Side-chain substitutions in a nanobody modelled against a PqqD family chaperone

The starting design was a nanobody that sat against its target mainly through CDR3, which ran alongside a strand and reached onto neighbouring helices, with support from CDR2. The target was a PqqD family peptide modification chaperone from Allosaccharopolyspora coralli, or possibly one domain of it. All structures and binding outcomes were predicted, and none was measured. Numbering is sequential along each chain rather than by an antibody scheme.

Target: MKVNLCRHVTHSAFPDGSAVLLDGKAGRYWQLNETGNLMLKHLLSGQSATETARLMGSELPVSPAQLEHDLAILITQLESANLVRRKK

Starting nanobody: DVQLVESGGGLVQPGGSLRLSCAASGDTLSLYNMGWYRQAPGKQRELVATISAYGRTNYADSVKGRFTISRDNAKNTVYLQMNSLRPEDTAVYYCNAKNKFGLSPGGDYWGQGTLVTVSS

The two are predicted to dock like this:
Amino acid sequence: MKVNLCRHVTHSAFPDGSAVLLDGKAGRYWQLNETGNLMLKHLLSGQSATETARLMGSELPVSPAQLEHDLAILITQLESANLVRRKK
Amino acid sequence: DVQLVESGGGLVQPGGSLRLSCAASGDTLSLYNMGWYRQAPGKQRELVATISAYGRTNYADSVKGRFTISRDNAKNTVYLQMNSLRPEDTAVYYCNAKNKFGLSPGGDYWGQGTLVTVSS
Repeated sequence: MKVNLCRHVTHSAFPDGSAVLLDGKAGRYWQLNETGNLMLKHLLSGQSATETARLMGSELPVSPAQLEHDLAILITQLESANLVRRKK
Repeated sequence: DVQLVESGGGLVQPGGSLRLSCAASGDTLSLYNMGWYRQAPGKQRELVATISAYGRTNYADSVKGRFTISRDNAKNTVYLQMNSLRPEDTAVYYCNAKNKFGLSPGGDYWGQGTLVTVSS
């Protein structure tokens, strides 16, 4: 499952693993923590699902089913904020 | 929206223990990273402990080895076990819930707090 950033949106990551999405059209920004940024990088085709799941879990690995569930939730939230659109 | 209610605060002697509870309603805790913060009189609110939706924990240096955060998603509750309490742990303790992806603005919820007093 993959997405594109909307044309007006810029993604900037920080050293602690968190990120900002700047909505240049609305003139506001949105934050993501390390987990949200890892998942966004996977959705943008920038990171493997296996590495994403490994980095999300600190004590137990995140299952593929849990990852797919959470990806769907995140996509819905980002689409609702007009930050991403789904790839065909 | 999630509503958070803390309980378990009280008066305890130095060296004693308390267990704080944070009961959530209106939404499932599996969607949130949870945390405990505290504020002593005249001081800024400070982070005590966090537990992510995936089980990752983090602690302030001042409480490491003495405090343990845990979550029970089936009971929709987060706990803070506080052992070896010291007078400097005296504060109002607040439960916090943040969207598990950290997507903000929005999705940051607080309880009203529970008072912990550590005194002879």

The backbones of binder F101 and S104 paired with target N33 and Q31, respectively, while binder Y54 and K100 engaged target D70. Each variant was compared with the parent sequence, meaning the best design up to that point. All substitutions were in the binder.

The first variant combined L103F and P105Q in CDR3. L103 had packed against target W30, L32, Q77 and L78, and P105 against W30. This was probably a better binder, and it became the parent sequence. Q105 stayed on W30, while F103 kept the leucine's contacts and also reached target A81 and L83. Fuller coverage of this hydrophobic patch may have helped, although neither substitution was isolated.

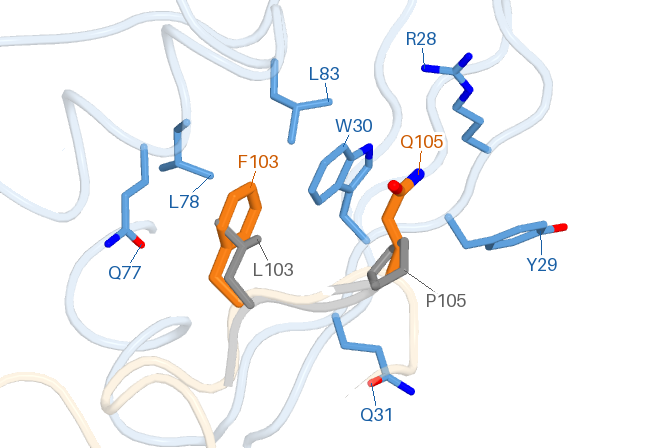
L103F and P105Q near target W30, Q77, L78 and L83, with old side chains in gray, new ones in orange and target residues in blue. Dashes in these pictures mark polar contacts in a single prediction; only those that persist from model to model count as bonds in the text.

Next came K100I, F101Y and F103L. K100 had formed a salt bridge with target D70, F101 had lain against G36, M39, D70, I73, L74 and Q77, and F103 had covered the patch around W30. The models suggested better binding, and all three were carried forward. Y101 kept the backbone pairing, packed on target T35, G36, M39 and D70, and hydrogen-bonded to D70. In CDR1, binder D27 gained contact with target Q77, and binder L31 with D70 and L74. These gains perhaps outweighed losing the salt bridge and the reach to A81 and L83.

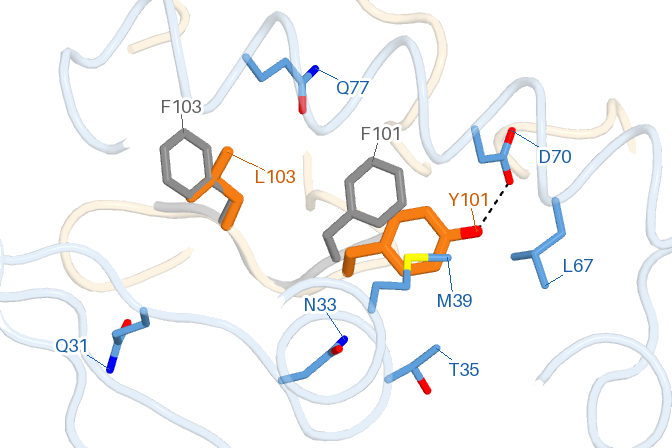
F101Y and F103L with target Q31, N33, T35, M39, D70 and Q77.

Y101K and L103D replaced the tyrosine bonded to target D70 and the leucine lying on W30, L32, Q77 and L78. Predicted affinity worsened greatly, and no reliable pose emerged. Placing charges against largely nonpolar surfaces was a plausible cause.

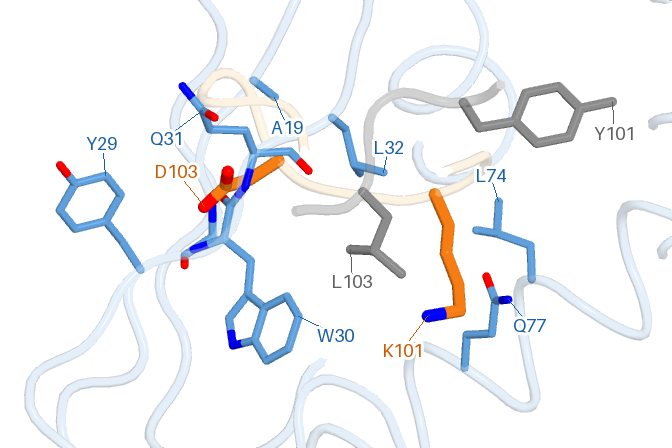
Y101K and L103D, overlaid on the parent pose, near target W30, L32, L74 and Q77.

T28I altered a CDR1 residue that only grazed target I73 and Q77, and was paired with Q105P at the contact with W30. Predicted affinity went down. I28 packed on I73, P105 stayed on W30, and binder D1 gained a salt bridge to target R28, but binder G106 lost its backbone hydrogen bond to target Q31. These mixed changes left the cause unclear.

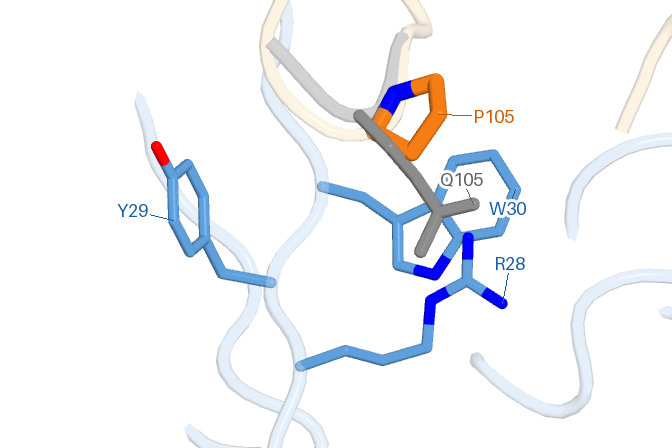
Q105P beside target R28, Y29 and W30.

Y54L and Y101Q replaced the tyrosines that hydrogen-bonded to target D70; Y54 had also packed on V62 and Q66, and Y101 on T35, G36 and M39. With these in the sequence, affinity was expected to be far lower. The complex could not be modelled with confidence, possibly because neither replacement offered both a ring and a hydroxyl.

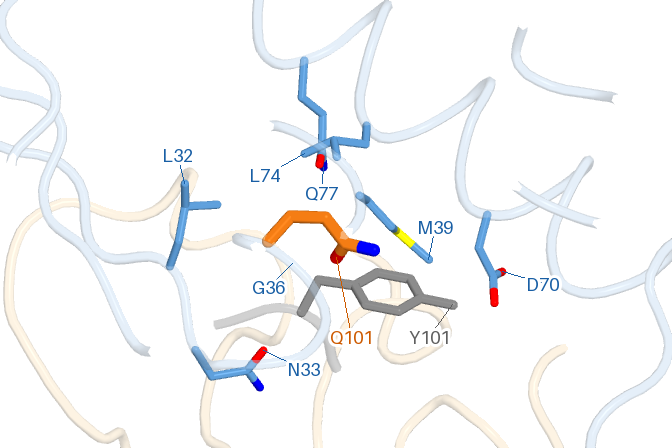
Y101Q among target N33, G36, M39, D70 and L74.

L31E, N99H and Q105V were introduced together. L31 had rested on target D70, I73 and L74, N99 had hydrogen-bonded to Q77, and Q105 had touched W30. The variant was probably a much worse binder, and its placement was uncertain. A glutamate beside D70 and hydrophobic helix residues was a reasonable suspect, though not a proven one.

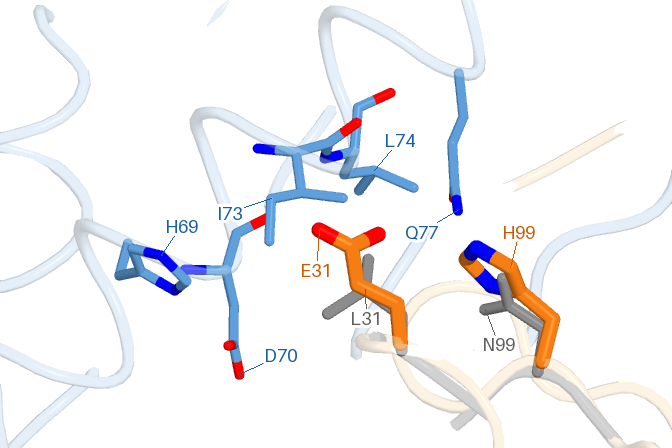
L31E and N99H, overlaid on the parent pose, near target D70, I73, L74 and Q77.

L31Y changed the same helix-facing leucine, alongside G102A at a glycine that lightly brushed target Q31, L32 and N33. The prediction suggested far poorer binding, with no dependable pose. Either larger residue might have crowded the interface.

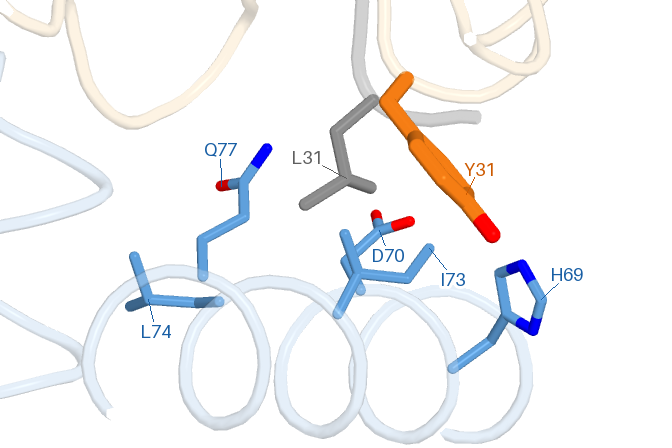
L31Y beside target D70, I73, L74 and Q77.

G106Y and G107W replaced a glycine whose backbone bonded to target Q31 and a neighbour that scarcely met it. Computed affinity worsened sharply, and no convincing complex formed. The loop may have needed glycine's small size or flexibility here.

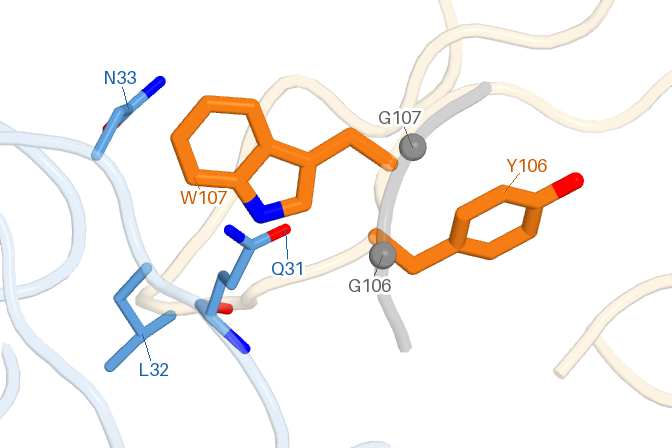
G106Y and G107W, overlaid on the parent pose, near target Q31, L32 and N33.

Y101T, S104G and G106D changed the tyrosine bonded to target N33 and D70, and the serine and glycine bonded to Q31. Predicted affinity went down steeply, and the binder found no settled position. Losing the ring and the serine hydroxyl probably weakened several anchors at once.

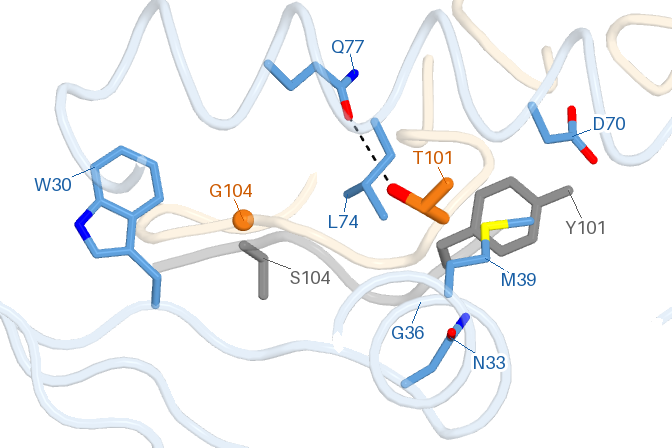
Y101T and S104G with target W30, N33, M39 and D70.

N99T and L103Q altered the hydrogen bond partner of target Q77 and the leucine on the hydrophobic patch. Once both were present, affinity was expected to be much lower. The binder adopted a different pose, with T99 making a backbone hydrogen bond to target N33 and Q103 packing only on W30. As with aspartate, a polar residue at 103 seemed ill-suited to the patch, although N99T could have contributed.

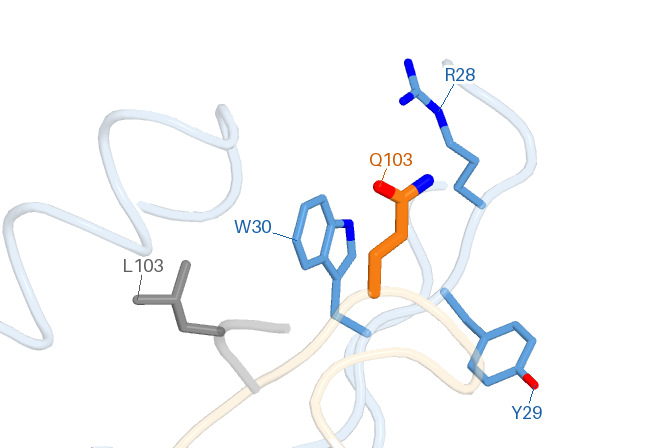
L103Q near target R28, Y29 and W30, with the parent overlaid on the variant's pose.

N99H was then made alone, at the asparagine bonded to target Q77. It probably gave a better binder, and was adopted into the parent sequence. H99 kept the hydrogen bond, binder S30 gained packing on target I73, and binder L103 lost contact with Q77. Histidine may have preserved the polar interaction while seating CDR1 better on the helix. Its success also shifted suspicion in the earlier triple variant towards L31E or Q105V.

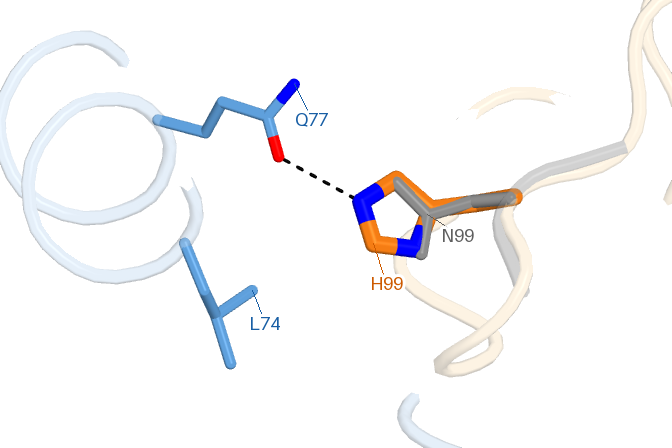
N99H beside target L74 and Q77.

S104Y replaced the serine that held target Q31 through both backbone pairing and a further hydrogen bond. Modelling suggested much poorer binding. Y104 kept only the backbone pairing, and binder G106 also lost its bond to Q31. This single substitution implied that a small polar side chain suited the strand edge far better than a bulky ring.

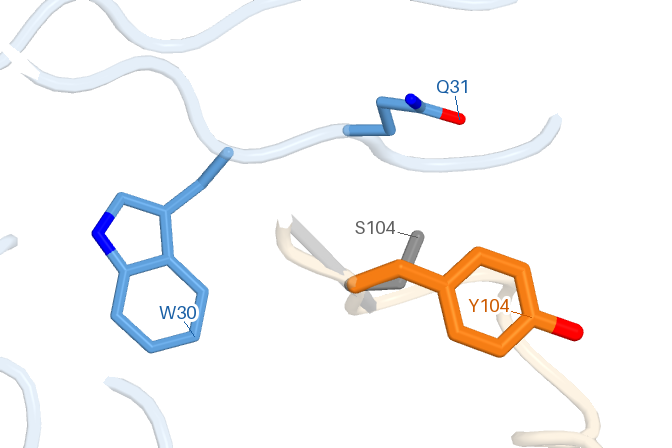
S104Y beside target W30 and Q31.

S30R, I100T and G102T changed residues that had, respectively, packed on target I73, made a backbone hydrogen bond to N33 and skimmed the strand. Predicted affinity worsened markedly, and the pose shifted. R30 formed a salt bridge with target D70, and T100 and T102 paired with the backbones of target N33 and Q31. However, binder D27 left Q77, and binder L31 left I73 and L74. The new polar contacts apparently did not compensate for displacing CDR1.

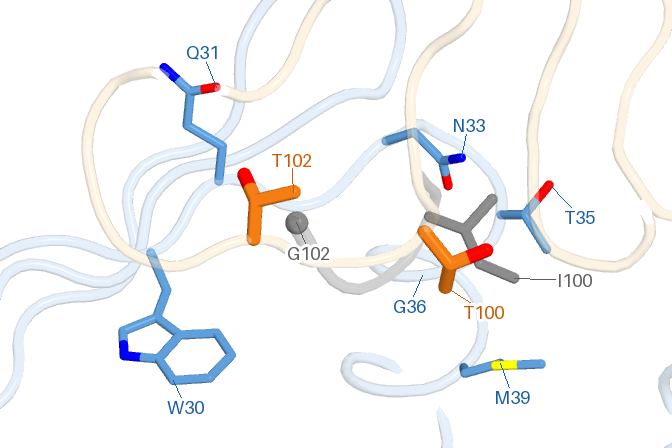
I100T and G102T near target Q31, N33 and T35, with the parent overlaid on the variant's pose.

Q105P was tested alone at the contact with target W30. Predicted affinity stayed about the same, and the parent sequence was retained. P105 still packed on W30, and a new salt bridge from binder D1 to target R28 perhaps offset the loss of backbone bonds from binder G106 and G107 to Q31. This pointed to T28I in the earlier decline, although the parents differed at position 99.

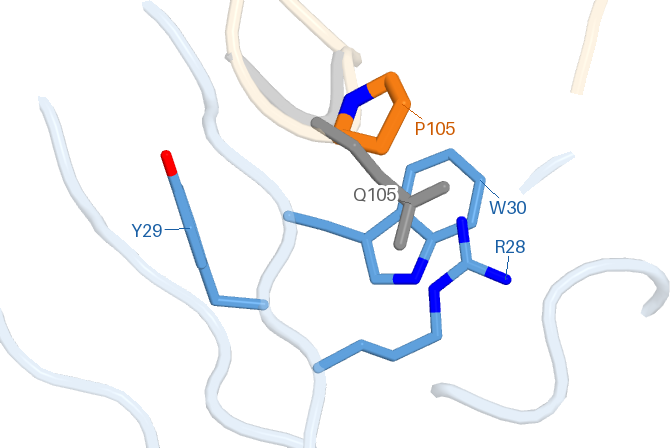
Q105P alongside target R28, Y29 and W30.

L31N and G102H revisited the leucine on target D70, I73 and L74 and the glycine beside the strand. With both in place, affinity was expected to be far lower, and no trustworthy pose was obtained. Lost hydrophobic packing or crowding at 102 could each have been responsible.

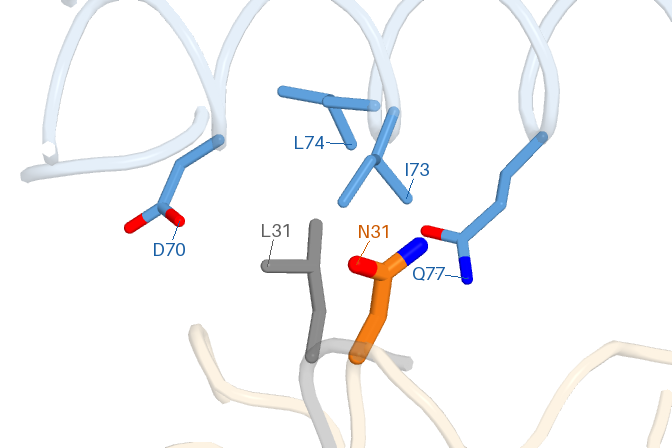
L31N, overlaid on the parent pose, near target D70, I73, L74 and Q77.

I100K, Q105P and G106N altered the residues contacting target N33, W30 and Q31, respectively. This was probably a much worse binder. K100 kept the backbone bond without regaining its salt bridge, P105 packed on target R28 and W30, and binder D1 again paired with R28. N106 made no stable contact, and binder S104 and G107 each lost a hydrogen bond to Q31. Since Q105P alone was neutral, the cost probably involved G106N or I100K.

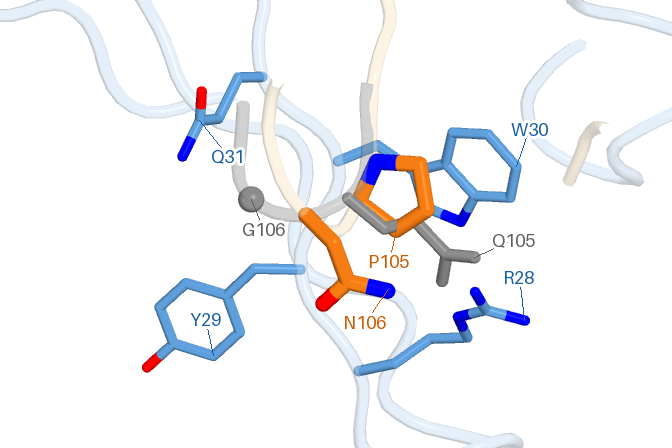
Q105P and G106N near target R28, W30 and Q31.

The best design overall was the N99H variant, which also carried K100I, F101Y and P105Q. It had a confidently modelled interface and was predicted to bind far better than the starting design.

Final nanobody: DVQLVESGGGLVQPGGSLRLSCAASGDTLSLYNMGWYRQAPGKQRELVATISAYGRTNYADSVKGRFTISRDNAKNTVYLQMNSLRPEDTAVYYCNAKHIYGLSQGGDYWGQGTLVTVSS

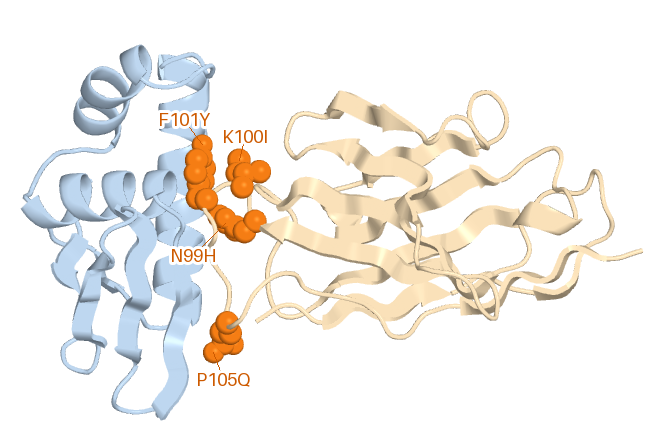
The final complex, with the target in pale blue, the binder in pale orange and side chains differing from the start as orange spheres.

Taken together, the predictions favored a CDR3 whose backbone paired with target Q31 and N33, with a small polar serine at binder position 104. They favored tyrosines at 54 and 101 hydrogen-bonding to target D70, histidine at 99 for Q77, leucine at 31 against I73 and L74, and leucine or phenylalanine at 103 on W30, L32 and L78. Position 105 accepted glutamine or proline. The clearest substitution to avoid was a bulky ring at 104. Polar or charged residues at 31 and 103, non-aromatic residues at 101 and replacement of the glycines at 102, 106 and 107 also appeared unfavorable, though each was tested only in combination.